The target is a low molecular weight protein arginine phosphatase from a Syntrophomonadaceae bacterium.

Target sequence: MKKLLFVCSGNTCRSPMAKVIFQQLLSDKNNINITADSAGLFTSPGLPASDSAIRVMFDMGLDLSSHSSQVINESLMTEADLVLTMTREQRLYLAGQFPKKEYKIFTLGQFIGQTDRDIEDPYGRSLEMYRKSSQEIKEILIKVMNKLLDDKTAD

Starting minibinder: QSSRRLIRELRGSFVFHFEHEARRRGLSPEAVEEFRRELDRLIERHGGDLASIEALAREFTRVFRSYFQ

In silico complex, binder last:
């Protein structure tokens, strides 16, 4: 079982969307060997996803209404096989906090060979910015999924 | 050199949390705006480098808790 952890700052916008989008992509492939979770660098436990994130996911046929935020910690970082942040700044900060785990920490873009591709924070912006962010996340996650599945089949 | 973006995200996360709790506890919109201003003053004092994020988070937590004790 491979465990992916999506990380953003608040765990209320980008990383919750990444989690449910990726879970749907796994389901579409009937994959039972990969799981996804999400966490935040600067958050508290038990916060809901933002209303806009819930709305945008709903419009895509996905349910984010039961999301509850969690704070990044040693246990999550140890259990994850791969940690994907939304931006390079988040990756740098996270790697500084967990230097022995830097080898498994990438941005979404870095993991698929697009090193400068960050997902901007949609918080405080329009619903349309949330849609743009969600579609960019999905585009990258399709490539992440393909890379992960290719690695398993090449074994 | 992108520490300012990460600090802005730190601020946004605290404001999101504060708005959520303020709504649950019936605090006024003025309290939310005052909280934002206090966070901005703290950012000005601590500067914008990566080393200051932990100190800012501690100060943001202290200010946050002062509204709910």
């Amino acid at each position: 079982m491979k465990k992916l952890l999506f990380v953003c700052s608040g765990n209320t916008c980008r990383s919750p969307m990444a989690k449910v989008i990726f879970q749907q992509l796994l389901s579409d492939k009937n994959n039972i060997n990969i799981t996804a979770d999400s966490a935040g660098l600067f958050t508290s436990p038990g916060l809901p996803a933002s209303d806009s994130a819930i709305r945008v996911m709903f419009d895509m046929g996905l349910d984010l209404s039961s999301h509850s935020s969690q704070v990044i910690n040693e246990s999550l970082m140890t259990e994850a096989d791969l940690v994907l942040t939304m931006t390079r700044e988040q990756r740098l900060y996270l790697a500084g906090q967990f230097p022995k785990k830097e080898y498994k920490i990438f941005t979404l873009g870095q993991f698929i060979g697009q090193t400068d591709r960050d997902i901007e924070d949609p918080y405080g912006r329009s619903l349309e910015m949330y849609r743009k962010s969600s579609q960019e996340i999905k585009e990258i996650l399709i490539k992440v999924m393909n890379k992960l599945l290719d690695d398993k089949t090449a074994d | 050199q992108s520490s300012r973006r990460l600090i802005r995200e730190l601020r946004g996360s605290f404001v999101f949390h504060f708005e959520h709790e303020a709504r649950r506890r019936g605090l006024s919109p003025e309290a939310v705006e005052e909280f934002r201003r206090e966070l901005d003053r703290l950012i000005e004092r601590h500067g914008g480098d990566l080393a200051s994020i932990e100190a800012l988070a501690r100060e943001f937590t202290r200010v946050f808790r002062s509204y709910f004790q």

All structures and binding effects here are computational predictions, with no experimental measurement behind them.

## Variant 1

The binder's first helix receives G12→N + H17→Q. G12 only grazes target Y123, while H17 hydrogen-bonds to target S44 and rests against L47. Predicted binding improves, and this variant becomes the baseline. N12 hydrogen-bonds to target D121 and leans on Y123, while Q17 keeps the histidine's contacts and adds T43. The amides probably suit these polar loops, though their effects cannot be separated.

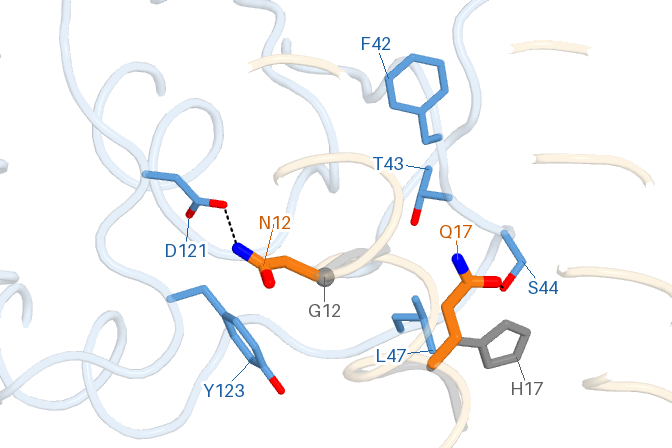
G12→N + H17→Q near target T43, S44, D121 and Y123, with old side chains gray, new ones orange and target residues blue. These views use one predicted model apiece and draw its polar contacts as dashes; the text goes by what most predictions agree on, which may be fewer bonds.

## Variant 2

In R4→E + F16→Y, R4 has no lasting target contact, and F16 nestles among target T12, L47, S50 and Y123. The variant is predicted to bind about as well as the baseline, which stays. E4 remains unengaged. Y16 adds hydrogen bonds to the target backbone at P48, A49 and S50, perhaps only repaying the cost of stripping water from its hydroxyl.

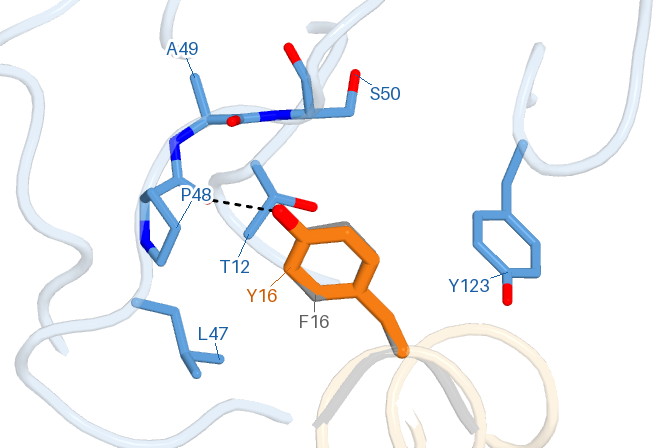
F16→Y among target T12, L47, P48, A49, S50 and Y123.

## Variant 3

L10→F + S13→Q replaces two residues touching target F42; S13 also hydrogen-bonds to its backbone. The predicted interaction is strongly disfavoured, and the variant is dropped. F10 still meets F42, but Q13 trades it for target G10 and T43, hydrogen-bonding to the latter. Binder Q17 loses T43, suggesting that the added bulk crowds this loop.

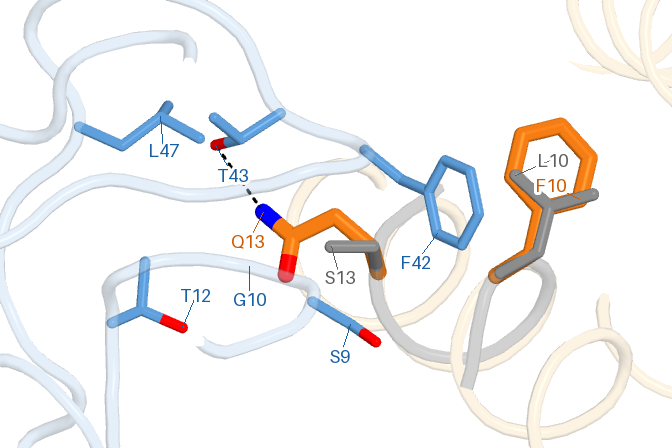
L10→F + S13→Q beside target G10, F42 and T43.

## Variant 4

Next comes R5→D + L10→N. R5 forms salt bridges with target E89, D118 and E120, and L10 lies against target F42. The binder is predicted to bind more loosely, so the baseline stands. D5 loses the bridges and puts negative charge near E89, while N10 offers F42 a polar partner. Either mismatch could be responsible.

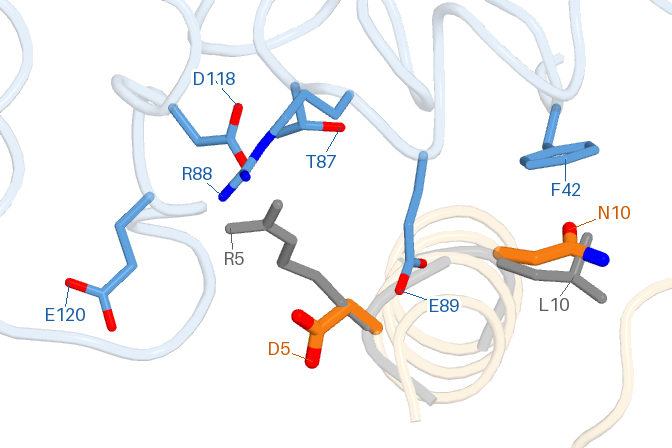
R5→D + L10→N near target F42, E89, D118 and E120.

## Variant 5

This variant carries E9→D + L10→K + N12→E + E19→Q. E9 salt-bridges to target R14 and hydrogen-bonds to target S9 and Q90. L10 touches target F42, while N12 and E19 hydrogen-bond to target D121 and Y123, respectively. Predicted binding is greatly weakened, and the changes are discarded. The binder cannot be placed reliably, so explanations are tentative: D9 may fall short of its partners, and E12 may repel D121.

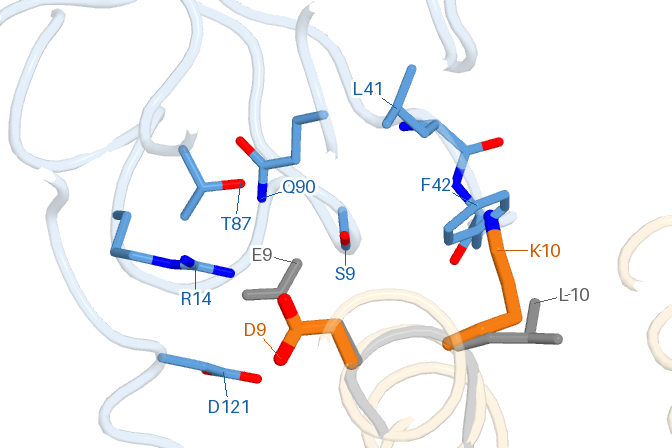
E9→D + L10→K laid onto the earlier pose, near target S9, R14, F42 and Q90.

## Variant 6

In V15→M + E54→L, V15 touches target Y123, and E54, on the binder's third helix, hydrogen-bonds to target Y93 and Q97. Predicted binding holds, and the baseline is retained. M15 still meets Y123, while L54 merely brushes Y93. The lost hydrogen bonds appear dispensable, possibly because water can replace them.

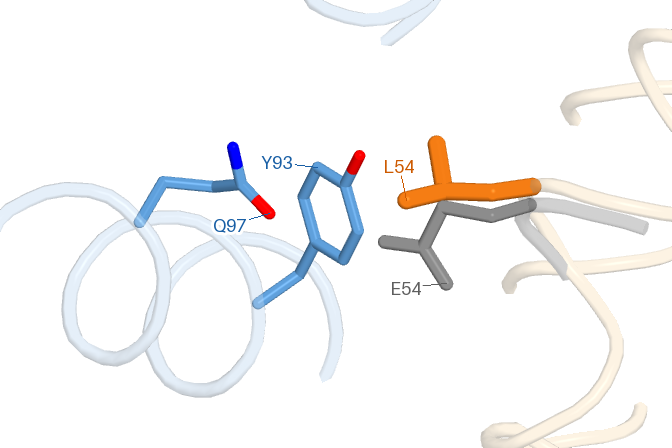
E54→L beside target Y93 and Q97.

## Variant 7

L6→F + V15→T alters L6, which sits among target F42, E89, Q90 and Y93, and V15, beside target Y123. The variant is computed to be about as good a binder as the baseline and is not adopted. F6 keeps the leucine's contacts and reaches target L41; T15 still touches Y123. The site around position 6 apparently accommodates either hydrophobic shape.

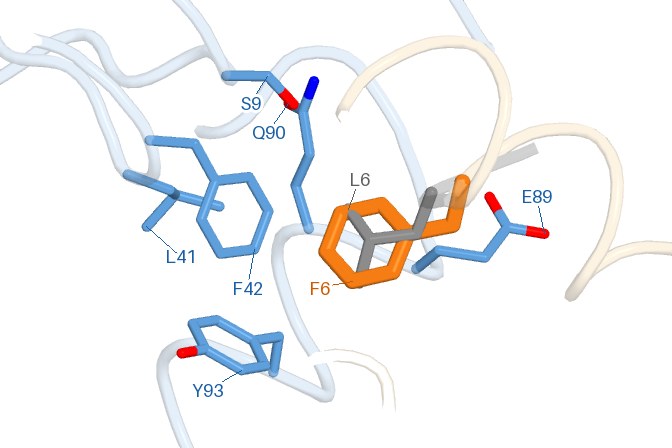
L6→F among target L41, F42, E89, Q90 and Y93.

## Variant 8

In Q1→E + H20→Y, Q1 skims target L92, and H20 rests on target L47 and P48. The interaction is predicted to be essentially unaffected, leaving the baseline in place. E1 makes no persistent contact, and Y20 covers the same residues as histidine, suggesting that either ring serves.

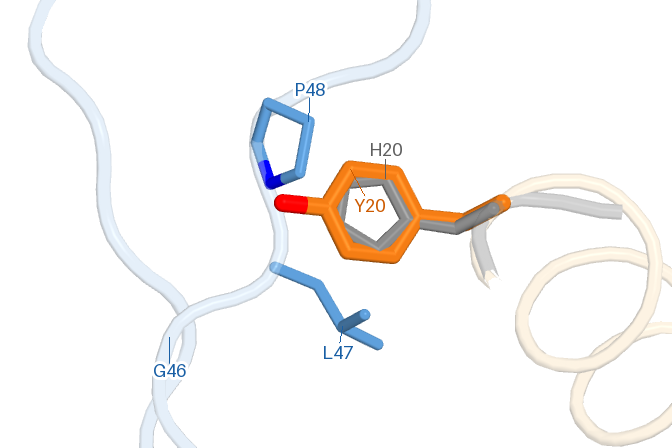
H20→Y against target L47 and P48.

## Variant 9

The changes are Q17→L + I53→K. Q17 hydrogen-bonds to target S44 and touches T43 and L47; I53 lies against target F42 and Y93. The binder is expected to bind far more loosely, and neither change is kept. L17 touches S44 and L47 without hydrogen bonding. K53 retains both aromatic neighbours and bonds to Y93, which binder E54 stops doing. The cost plausibly comes from the missing amide, a charge in a hydrophobic patch, or both.

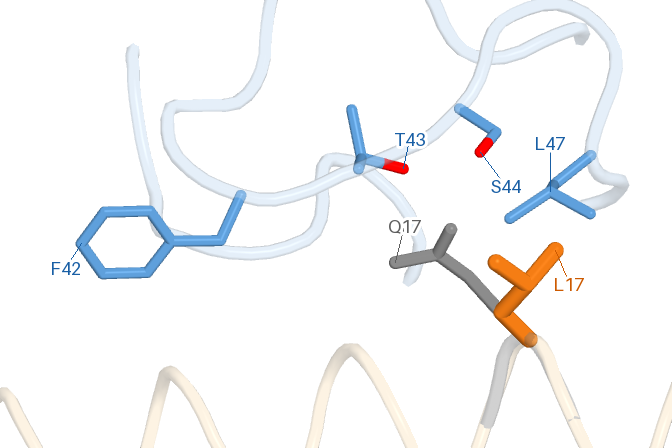
Q17→L beside target T43, S44 and L47.

## Variant 10

This variant combines S3→G + L10→M + E19→R + I53→V. S3 has no regular target partner, L10 and I53 touch target F42, I53 also meets Y93, and E19 hydrogen-bonds to target Y123. Predicted binding is improved, making this the new baseline. M10, R19 and V53 preserve those contacts, and G3 grazes target E89. The backbone of binder R5 and L6 now hydrogen-bonds to E89, although R5 loses its salt bridge there. The helix may seat better, but no single change can be credited.

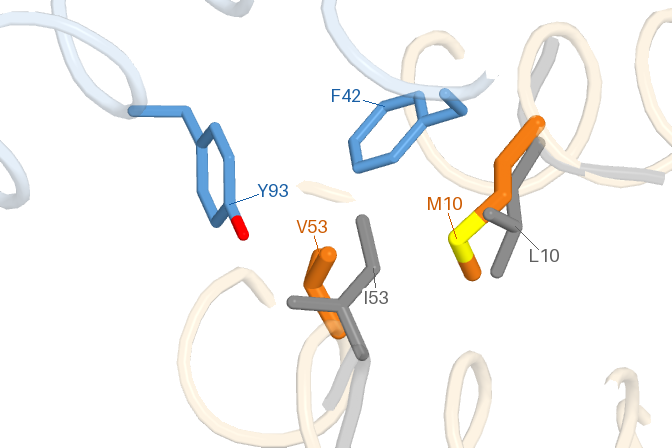
L10→M + I53→V near target F42 and Y93.

## Variant 11

Next is S13→I + R19→V + H20→F + V53→I. S13 and R19 hydrogen-bond to the target's F42 backbone and Y123, respectively. H20 touches target L47 and P48, and V53 touches F42 and Y93. Predicted binding worsens, so the baseline stays. I13 presses against target S9, G10 and T43, V19 disengages, F20 retains only P48, and I53 matches valine's contacts. Binder Q17 loses T43 and a bond to the F42 backbone, again suggesting crowding at position 13.

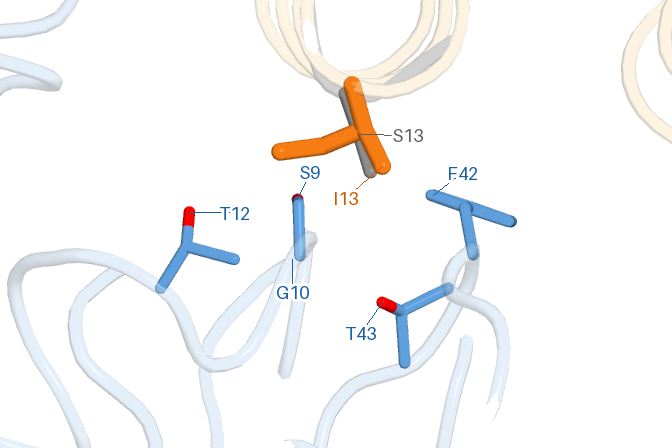
S13→I beside target S9, G10, F42 and T43.

## Variant 12

Q1→N + L6→H + E9→T + N12→M spans the binder's N-terminal stretch. Q1 brushes target E89, L6 sits between target F42 and Y93, E9 pairs with target R14, and N12 bonds to target D121. The variant is predicted to be a much worse binder than the baseline and is set aside. No dependable arrangement emerges. T9 lacks glutamate's charge and reach, H6 is more polar than leucine, and M12 lacks the amide; any could contribute.

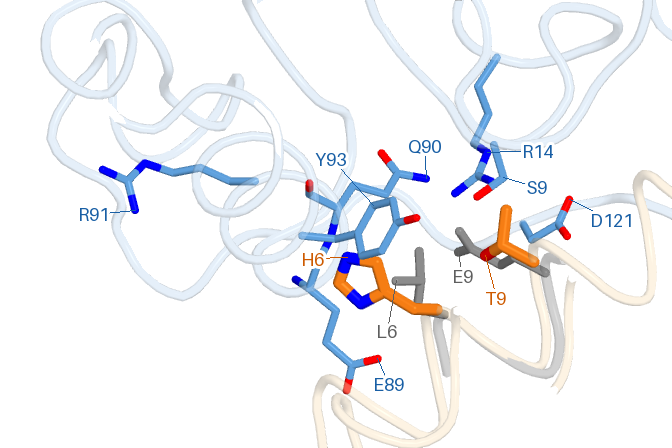
L6→H + E9→T laid onto the earlier pose, near target S9, R14, Q90 and Y93.

## Variant 13

In E9→Y + M10→I, E9 engages target S9, R14 and Q90, and M10 touches target F42. The computed interaction is heavily disfavoured, and the baseline remains. The binder's position becomes uncertain. Since I10 stays hydrophobic, the likelier cause is a bulky, neutral ring replacing the carboxylate.

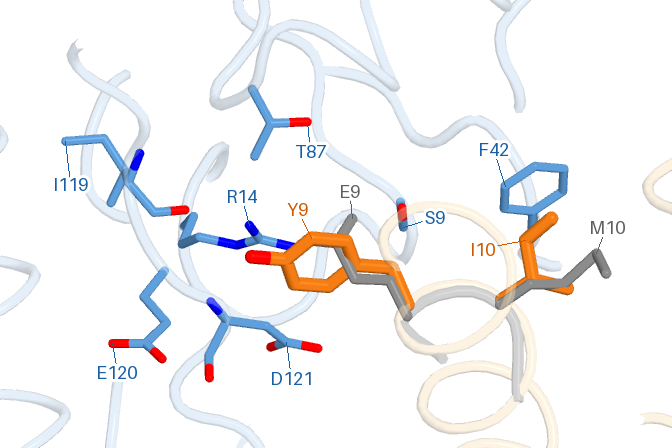
E9→Y + M10→I laid onto the earlier pose, near target S9, R14 and F42.

## Variant 14

S13→L + V53→A changes the serine bonded to the target's F42 backbone and the valine against F42 and Y93. The binder is predicted to bind much more loosely, and the variant is dropped. L13 meets target G10, F42 and T43 without that bond, while A53 reaches only Y93. Binder N12, F16 and Q17 all lose contacts, as though leucine wedges the helix away, although alanine may also leave a gap.

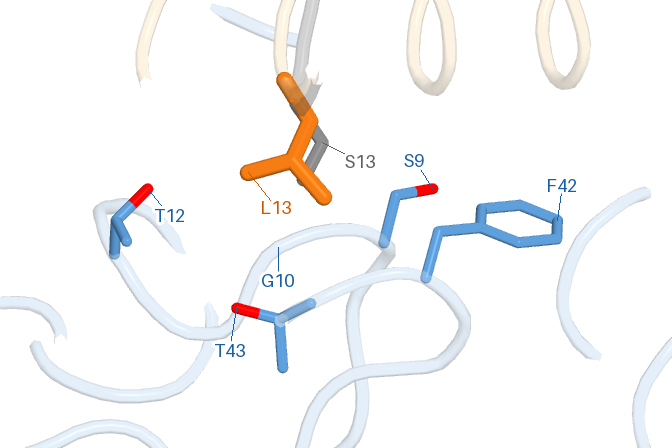
S13→L beside target G10, F42 and T43.

## Variant 15

In S2→I + E9→R + V15→I + F16→L, S2 and V15 lightly touch target E89 and Y123, respectively. E9 pairs with target R14, and F16 lies among target T12, L47, S50 and Y123. Predicted binding is sharply weakened, and nothing is carried forward. The modelled placement is unreliable, but R9 would be expected to repel R14, and L16 may underfill the ring's site.

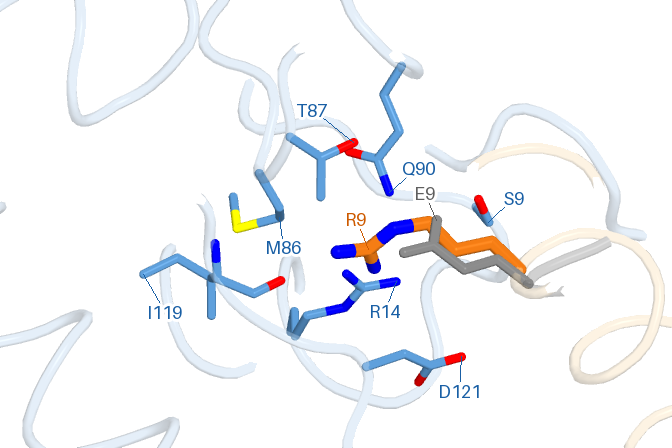
E9→R laid onto the earlier pose, near target S9, R14, Q90 and D121.

## Variant 16

S13→G + R19→E replaces residues that hydrogen-bond to the target's F42 backbone and Y123, respectively. Predicted binding worsens, leaving the baseline unchanged. E19 still bonds to Y123, but G13 loses contact with the target, and binder Q17 loses its bond to F42. Glycine may leave a void or loosen the helix, though the charge reversal could also matter.

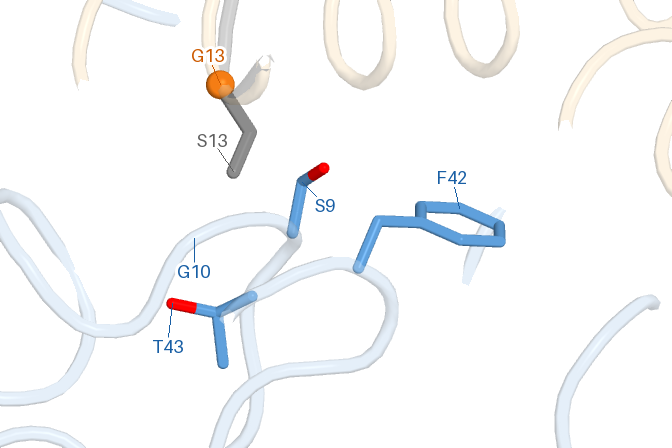
S13→G beside target G10, F42 and T43.

## Variant 17

This variant carries L6→N + F14→Y + F16→M + R36→I. L6 contacts target F42, E89, Q90 and Y93, and F16 contacts target T12, L47, S50 and Y123. F14 skims target F42, and R36 has no consistent target partner. The variant is predicted to bind far worse than the baseline and is discarded. With the binder's placement unresolved, the loss of hydrophobic bulk at 6 and of the ring at 16 are only plausible causes.

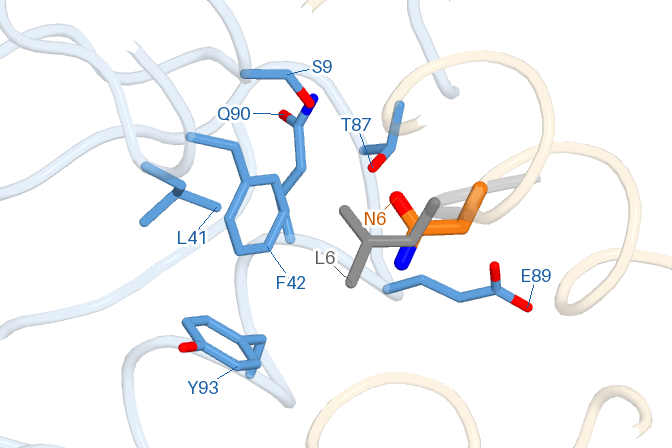
L6→N laid onto the earlier pose, near target F42, E89, Q90 and Y93.

## Variant 18

In S13→A + E34→A + E54→P + F64→M, S13 bonds to the target's F42 backbone, E54 engages target Y93 and Q97, and E34 and F64 make no sustained target contact. The predicted interaction is largely unaffected, and the baseline stands. A13 still touches F42, while the other new residues are unengaged and binder Q17 loses its bond to target S44. Small size apparently matters more at position 13 than the hydroxyl does.

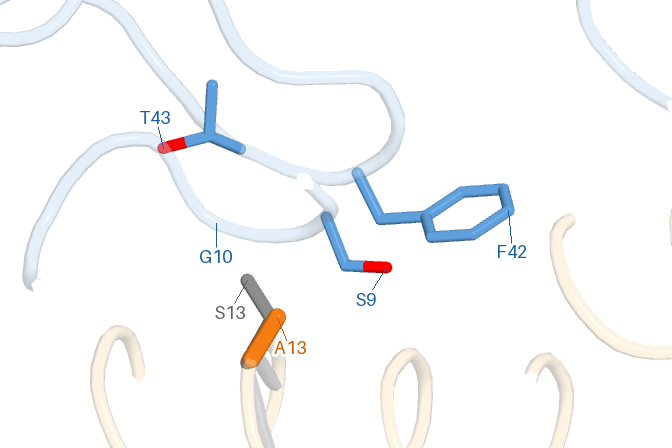
S13→A beside target G10, F42 and T43.

## What the target wants

The best design is variant 10, carrying S3→G + L10→M + G12→N + H17→Q + E19→R + I53→V. It is predicted to bind far better than the starting design, through a confidently modelled interface.

Final sequence: QSGRRLIREMRNSFVFQFRHEARRRGLSPEAVEEFRRELDRLIERHGGDLASVEALAREFTRVFRSYFQ

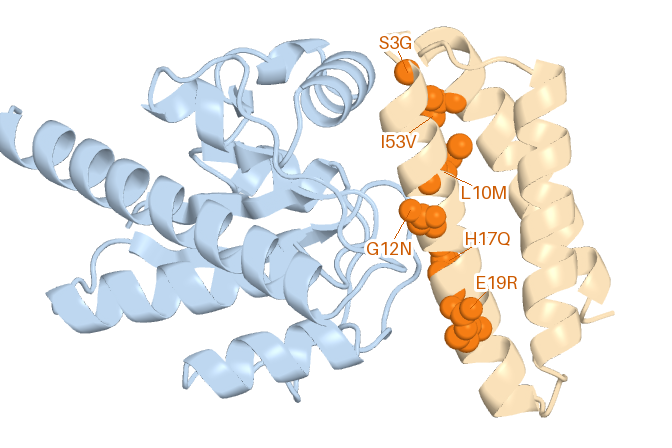
The final complex, with the target pale blue, the binder pale orange and side chains that differ from the start as orange spheres.

The binder's first helix carries most of the interface. The predictions favour glutamate at 9, facing target S9, R14 and Q90: every variant replacing it loses a reliable placement, though always alongside other changes. Around target F42 and Y93, they favour hydrophobic residues: leucine or phenylalanine at 6, methionine or leucine at 10, and valine or isoleucine at 53. Position 13 suits serine or alanine, and 16 an aromatic ring. Amides at 12 and 17 complement target D121 and S44, and arginine at 5 suits the acidic patch around target D118. Binder positions 15, 20 and 54 appear more tolerant.

The predictions argue against bulk or glycine at 13, an acid at 5, and polar or charged replacements at 6, 10 and 53, although each was tried only in combination.